Engineer: The target is a FeoA family protein from Eubacteriales: MTLDSVKRGQRVKILSIPDDMIRTQAIRFGIAEGAVVTCREIVPAGPVVISLHNQEIAIGRKLAKNIMVEAVVSSPEKALPDKIE

The starting binder is a nanobody: QVQLVESGGGLVQAGGSLRLSCAASGSLGIILEEGWYRQAPGKQRELVATIIFGTIFIYADSVKGRFTISRDNAKNTVYLQMNSLKPEDTAVYYCRHEIYRGGRTYVYWGQGTQVTVSS

A model of the two together, with the target as the first chain:
Amino acid sequence: MTLDSVKRGQRVKILSIPDDMIRTQAIRFGIAEGAVVTCREIVPAGPVVISLHNQEIAIGRKLAKNIMVEAVVSSPEKALPDKIE
Amino acid sequence: QVQLVESGGGLVQAGGSLRLSCAASGSLGIILEEGWYRQAPGKQRELVATIIFGTIFIYADSVKGRFTISRDNAKNTVYLQMNSLKPEDTAVYYCRHEIYRGGRTYVYWGQGTQVTVSS
């Protein structure tokens, strides 16, 4: 799924970030493949707001539509099998 | 070359507001990142807020909801609006730009501007 489709409070793992230059710069802030983030807000027609470590991060909707993520199975209860997309 | 000119620092009471400005001039190329860092006495320099490619806005948790970073493209100026200031926000604030030009990346820092928040 894409980052723009996550719901408030959901935890997701980043699978891919488009654009090599954006990806390279984002690494300095821990925003990288494998990072687990929490969705804090989805502004209607606006950015997706996530948290990571001690940072709040607002990502423009167009970019968020192209960031691939997967749900984090953090509970032992029946997680549906998720596949890396 | 690139020059960064910071302004807007000063002394303010707790609960007050300040707006910092960082005007960039020179051979700017493609701006990869532009933002603000701060250093309090005896501490390491830390991120306050930064913008990556005009699309990712990053705030330290300690300033979220109180500080807003923004950019004026016409003036090549990045701003930090600081509201609800606390004594722990006291630091030297540095503007930082990272630019891509001629196949290389370059990092520029401003000279720093003092922000002092009295209780």
């Amino acid at each position: 799924m894409t980052l723009d489709s996550v719901k408030r409070g959901q935890r997701v793992k980043i699978l891919s970030i488009p654009d090599d230059m954006i990806r390279t710069q984002a690494i300095r802030f821990g925003i990288a493949e494998g990072a687990v983030v929490t969705c804090r807000e989805i502004v209607p027609a606006g950015p997706v707001v996530i948290s990571l470590h001690n940072q709040e991060i607002a990502i423009g909707r167009k970019l968020a539509k192209n960031i691939m993520v997967e749900a984090v199975v953090s509970s032992p209860e029946k997680a549906l099998p998720d596949k890396i997309e | 070359q690139v020059q960064l000119v910071e302004s807007g620092g000063g002394l303010v009471q707790a609960g007050g507001s300040l707006r910092l400005s960082c005007a960039a001039s020179g051979s700017l190329g493609i701006i990869l990142e532009e933002g603000w860092y701060r250093q309090a006495p005896g501490k390491q320099r830390e991120l306050v807020a930064t913008i990556i490619f005009g699309t990712i806005f990053i705030y330290a948790d300690s300033v979220k909801g109180r500080f807003t970073i923004s950019r004026d493209n016409a003036k090549n100026t990045v701003y930090l609006q600081m509201n609800s200031l606390k004594p722990e926000d006291t630091a030297v604030y540095y503007c930082r730009h990272e630019i891509y030009r001629g196949g290389r990346t370059y990092v520029y820092w401003g000279q720093g501007t003092q922000v002092t928040v009295s209780s």

How does it sit on the target?

Analyst: Every structure and outcome here comes from prediction, with no laboratory measurement behind it. Numbering is sequential along each chain, not by an antibody scheme.

The binder's CDR2 and adjoining framework run along a target strand, with binder T55, F57, Y59 and D61 making backbone hydrogen bonds to target G60, A58, E56 and N54. On a target helix, F29 is surrounded by binder side chains including L47, T50, I52 and I58. Binder E33 and Y37 hold target R28, while binder E98 hydrogen-bonds to target Q25.

Engineer: What does E98A, in CDR3, do?

Analyst: It is a large predicted loss. Alanine cannot make the glutamate's hydrogen bond to target Q25, and the binder no longer has a reliable placement, which suggests that this bond is an anchor.

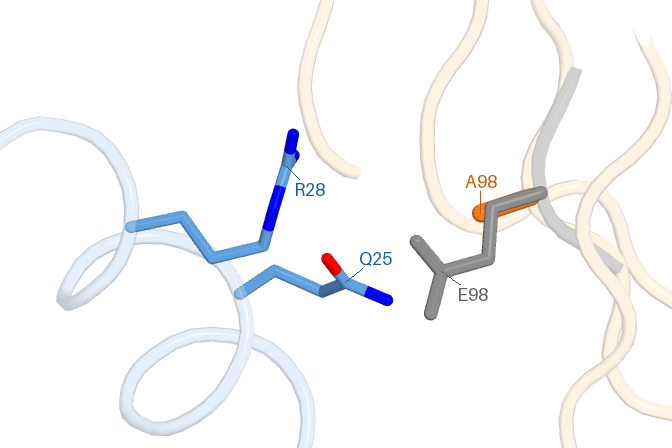
E98A overlaid on the earlier pose, with the old side chain gray, the new one orange, and target Q25 and R28 blue. Each close-up shows one of several predicted models, with close polar atoms joined by dashes; the discussion ignores those that don't recur across predictions.

Engineer: And F53I with T55E, both in CDR2?

Analyst: The pair is expected to hurt badly. Binder F53 rests against target M21 and I22, and binder T55 bonds to the target's G60 backbone. With both replaced, the binding position is uncertain, and neither substitution can be blamed alone.

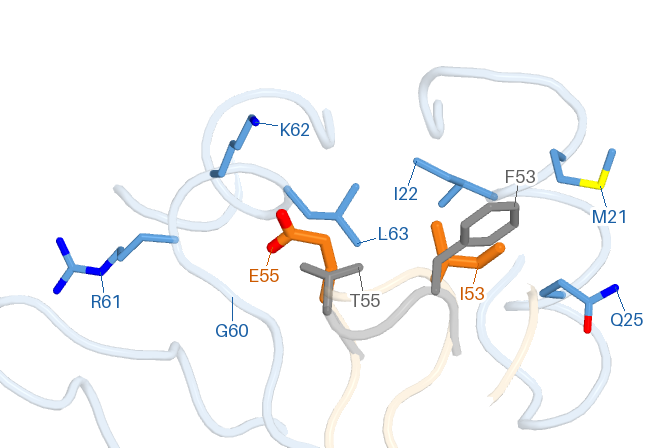
F53I and T55E near target M21, I22, G60 and L63.

Engineer: What about I52L, in the same loop?

Analyst: That is a predicted gain, and becomes the running best. Leucine keeps isoleucine's contacts with target Q25 and F29 but leaves A26. Meanwhile binder F53 reaches target Q25, and binder E33 loses target F29. Moving the side chain's branch outward may suit the helix surface better.

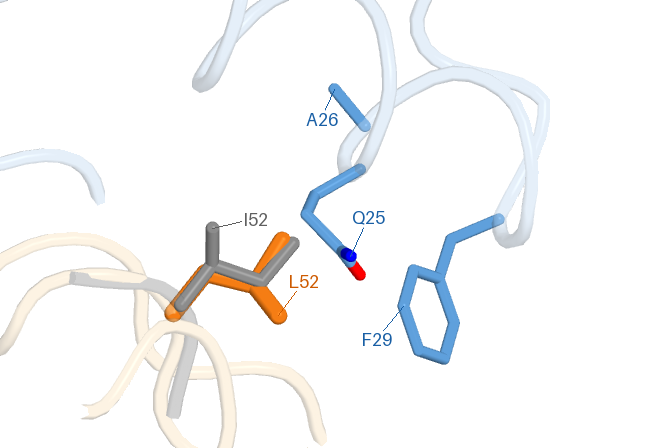
I52L beside target Q25, A26 and F29.

Engineer: On that background, how does F53I fare with G102S in CDR3?

Analyst: It scores above the running best, so both carry forward. Isoleucine keeps target M21 and I22 and gives up Q25, while binder position 102 has no lasting contact before or after. A compact aliphatic group may suit that hydrophobic patch, though the serine could contribute indirectly.

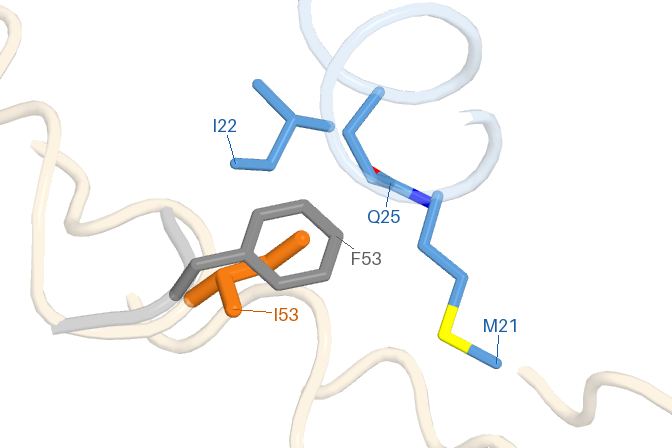
F53I beside target M21, I22 and Q25.

Engineer: What happens with T50V and Y59S in CDR2?

Analyst: Together they are computed to be unfavorable. Valine still meets target F29, and serine keeps the backbone bond to target E56, so the contacts don't explain it. Losing either threonine's hydroxyl or tyrosine's ring might matter.

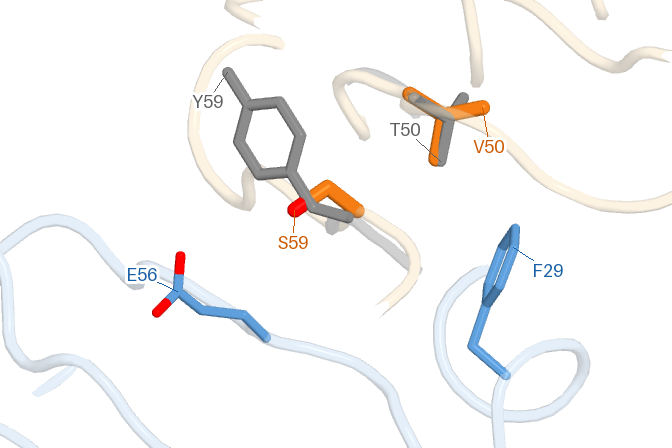
T50V and Y59S with target F29 and E56.

Engineer: How does E98Y do?

Analyst: It is predicted to destabilize the complex severely. A hydrogen bond to target Q25 gives way to an uncertain pose. Tyrosine can hydrogen-bond, but like alanine it lacks glutamate's shape and charge. That charge may ease the closeness of binder R96 to target R28, both positive.

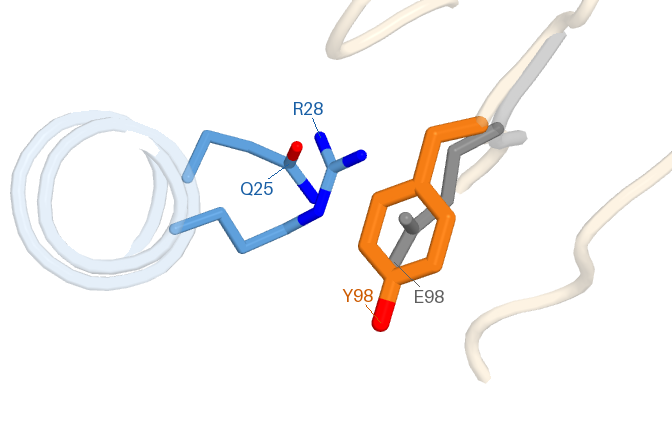
E98Y overlaid on the earlier pose, near target Q25 and R28.

Engineer: And F57L in CDR2 with Y100W in CDR3?

Analyst: This candidate scores far below the running best. Binder F57 pairs with the backbone of target A58, and binder Y100 leans on target M21. Afterward no dependable arrangement emerges. Leucine might unsettle the strand, or tryptophan might crowd the helix.

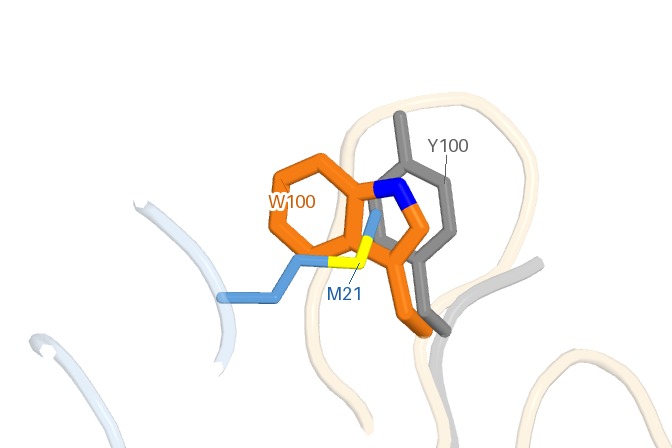
Y100W overlaid on the earlier pose, beside target M21.

Engineer: What does L52D do?

Analyst: It brings a heavy predicted loss. Leucine covers target Q25 and F29, whereas the aspartate version has no settled placement. Burying a charge against an aromatic ring is probably costly.

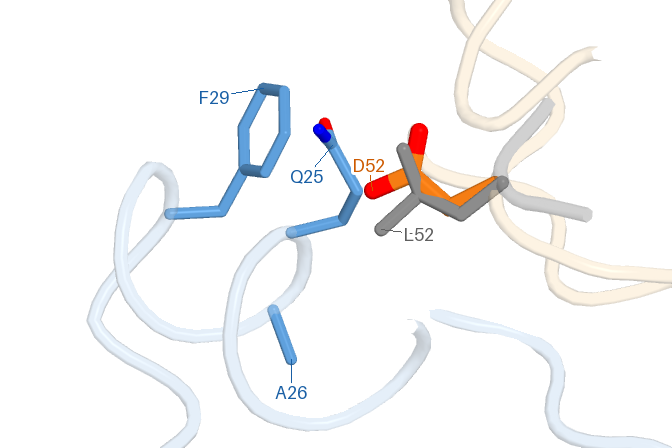
L52D overlaid on the earlier pose, with target Q25, A26 and F29.

Engineer: What about L32H, in CDR1?

Analyst: It is expected to hurt. Both side chains lie against target M21 and Q25, so the contacts alone give no reason. The more polar histidine may be a poorer partner for methionine.

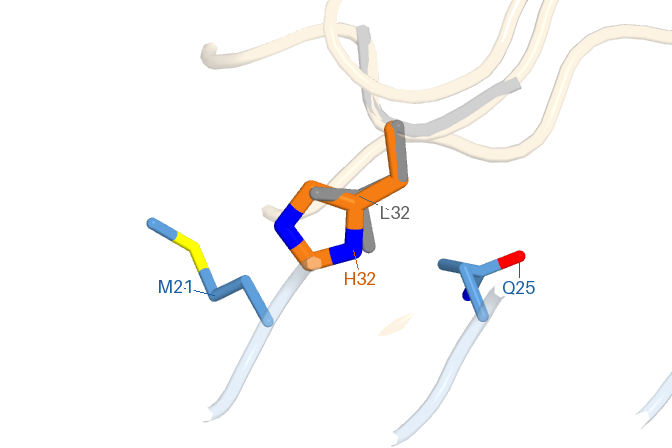
L32H beside target M21 and Q25.

Engineer: And T55E by itself?

Analyst: It is computed to be favorable and joins the running best. The backbone bond to target G60 goes, and glutamate only grazes target A58 and G60, which leaves the gain unexplained. This candidate contains both F53I and T55E, the pair that fares so badly on the starting design. The difference is I52L and G102S, so context appears to matter.

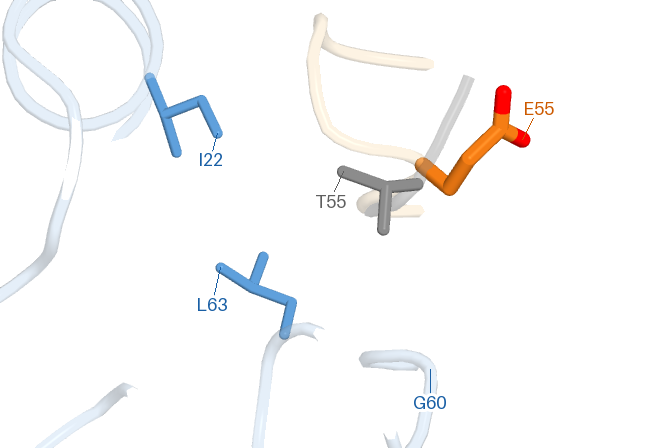
T55E near target I22, G60 and L63.

Engineer: How does E33I, in CDR1, compare?

Analyst: It is predicted to destabilize the complex greatly. The salt bridge to target R28 disappears, and isoleucine merely brushes target Q25, R28 and F29. Binder Y37 also loses its hydrogen bond to that arginine, and binder L47 and D61 lose target Q55. Binder E55 gains a backbone bond to target G60 and binder F57 settles against target A58, apparently too little to compensate.

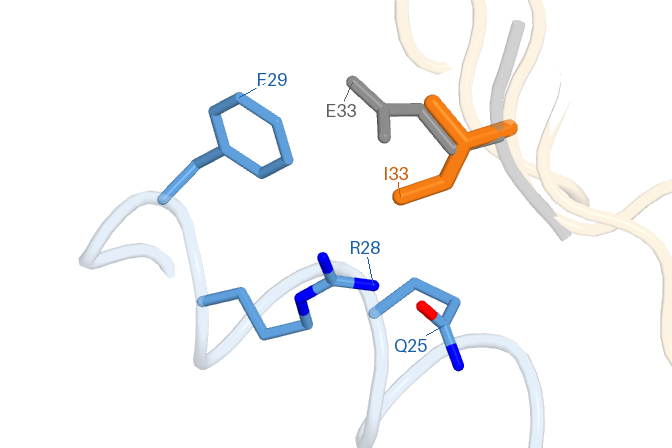
E33I with target Q25, R28 and F29.

Engineer: What about I53W with I56F, in CDR2?

Analyst: They score far below the running best. Binder I53 fits against target M21 and I22, and binder I56 against target I59 and L63. With two aromatics there, the pose becomes unreliable. Excess bulk at either site is a plausible cause.

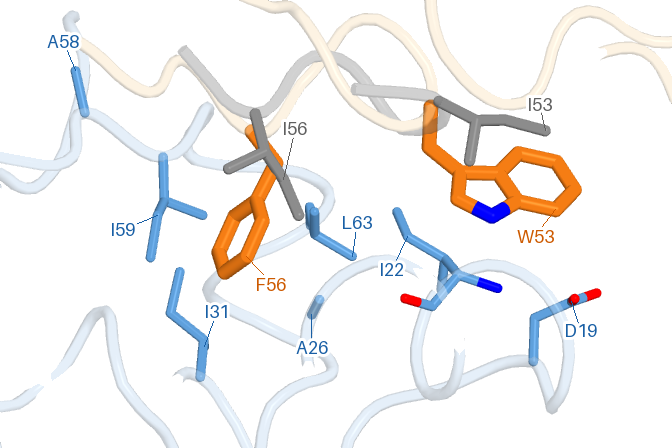
I53W and I56F among target residues including I22, I59 and L63.

Engineer: And T50Q?

Analyst: That substitution is expected to hurt a great deal. Threonine sits against target F29, and with glutamine the binder finds no convincing position. A longer polar side chain may not fit beside the ring.

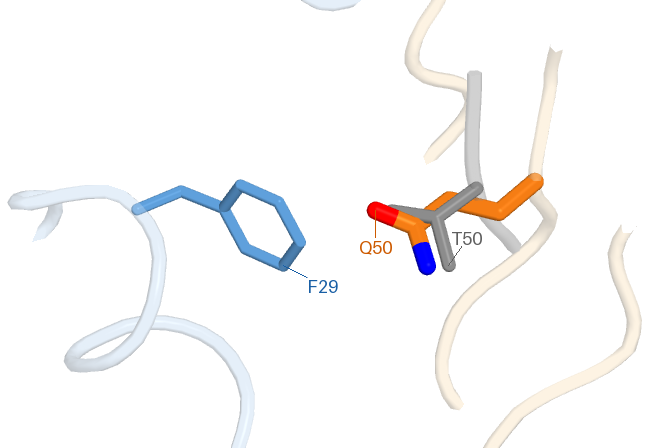
T50Q beside target F29.

Engineer: What do I53F and G54D do together in CDR2?

Analyst: They give a predicted loss. Phenylalanine regains target Q25, while aspartate loses glycine's faint contact with target I22 and L63. Binder E55 gains the backbone bond to target G60, but binder I30 leaves target M21. The ring, the added charge or the loss of glycine's flexibility could each be responsible.

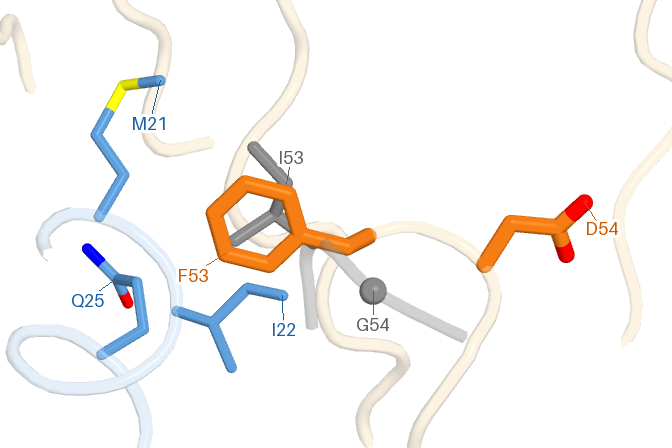
I53F and G54D near target M21, I22 and Q25.

Engineer: How about Y59N with E98W?

Analyst: The combination is computed to be strongly unfavorable. The original residues bond to target E56 and Q25 respectively, and the new ones cannot be placed with confidence. That fits the other replacements of binder E98, though Y59N may add to the damage.

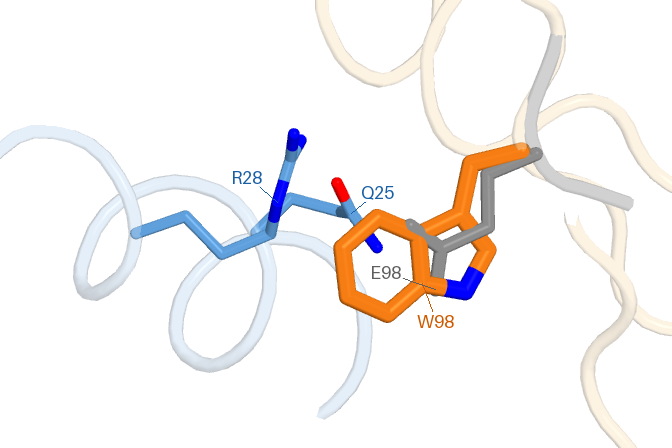
E98W overlaid on the earlier pose, near target Q25 and R28.

Engineer: And T50Y?

Analyst: It is a large predicted loss. Threonine's contact with target F29 gives way to an ill-defined complex. As with glutamine, the likely problem is limited room.

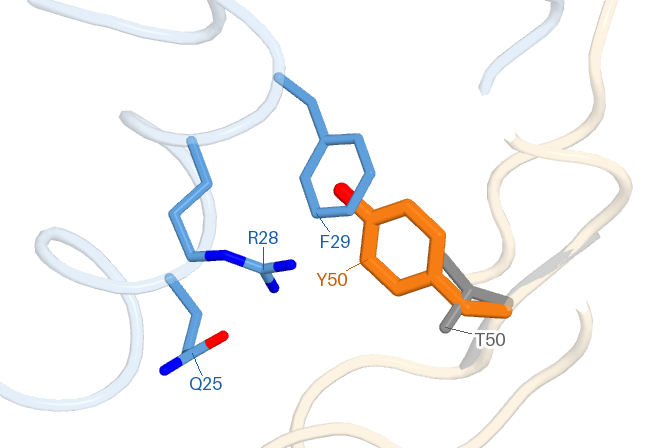
T50Y with target Q25, R28 and F29.

Engineer: Which candidate is best overall?

Analyst: The one carrying I52L, F53I, T55E and G102S, which scores far above the start and has a confidently predicted interface: QVQLVESGGGLVQAGGSLRLSCAASGSLGIILEEGWYRQAPGKQRELVATILIGEIFIYADSVKGRFTISRDNAKNTVYLQMNSLKPEDTAVYYCRHEIYRSGRTYVYWGQGTQVTVSS

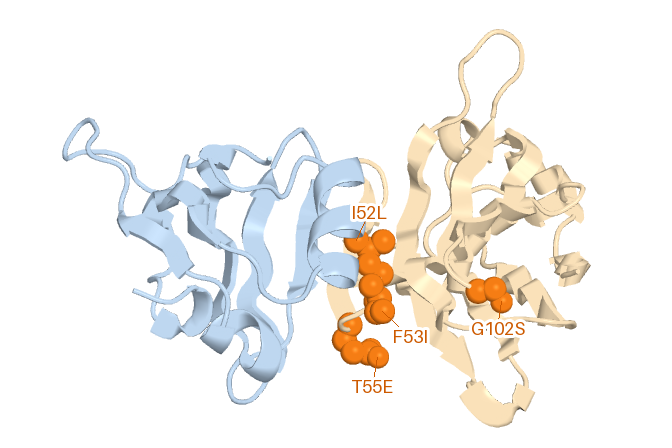
The final complex, with the target pale blue, the binder pale orange, and I52L, F53I, T55E and G102S as orange spheres.

Engineer: What does this target want from a binder?

Analyst: The predictions favor glutamates at binder positions 33 and 98, facing target R28 and Q25, with binder Y37 supporting the arginine. Around target F29, they favor a small residue at binder position 50, with threonine the best seen, and leucine at 52. Binder L32 and I53 give hydrophobic cover near target M21, as binder I56 does at target I59 and L63. Binder F57, Y59 and D61 keep the backbone pairing along the target strand, and binder K64 forms a salt bridge with target E56. Glutamate at binder position 55 is favored in this background, for unclear reasons.

The predictions disfavor replacing binder E33 or E98, putting aspartate at 52 or histidine at 32, and enlarging 50. They also go against bulky aromatics at 53 and 56, though that evidence comes only from paired substitutions.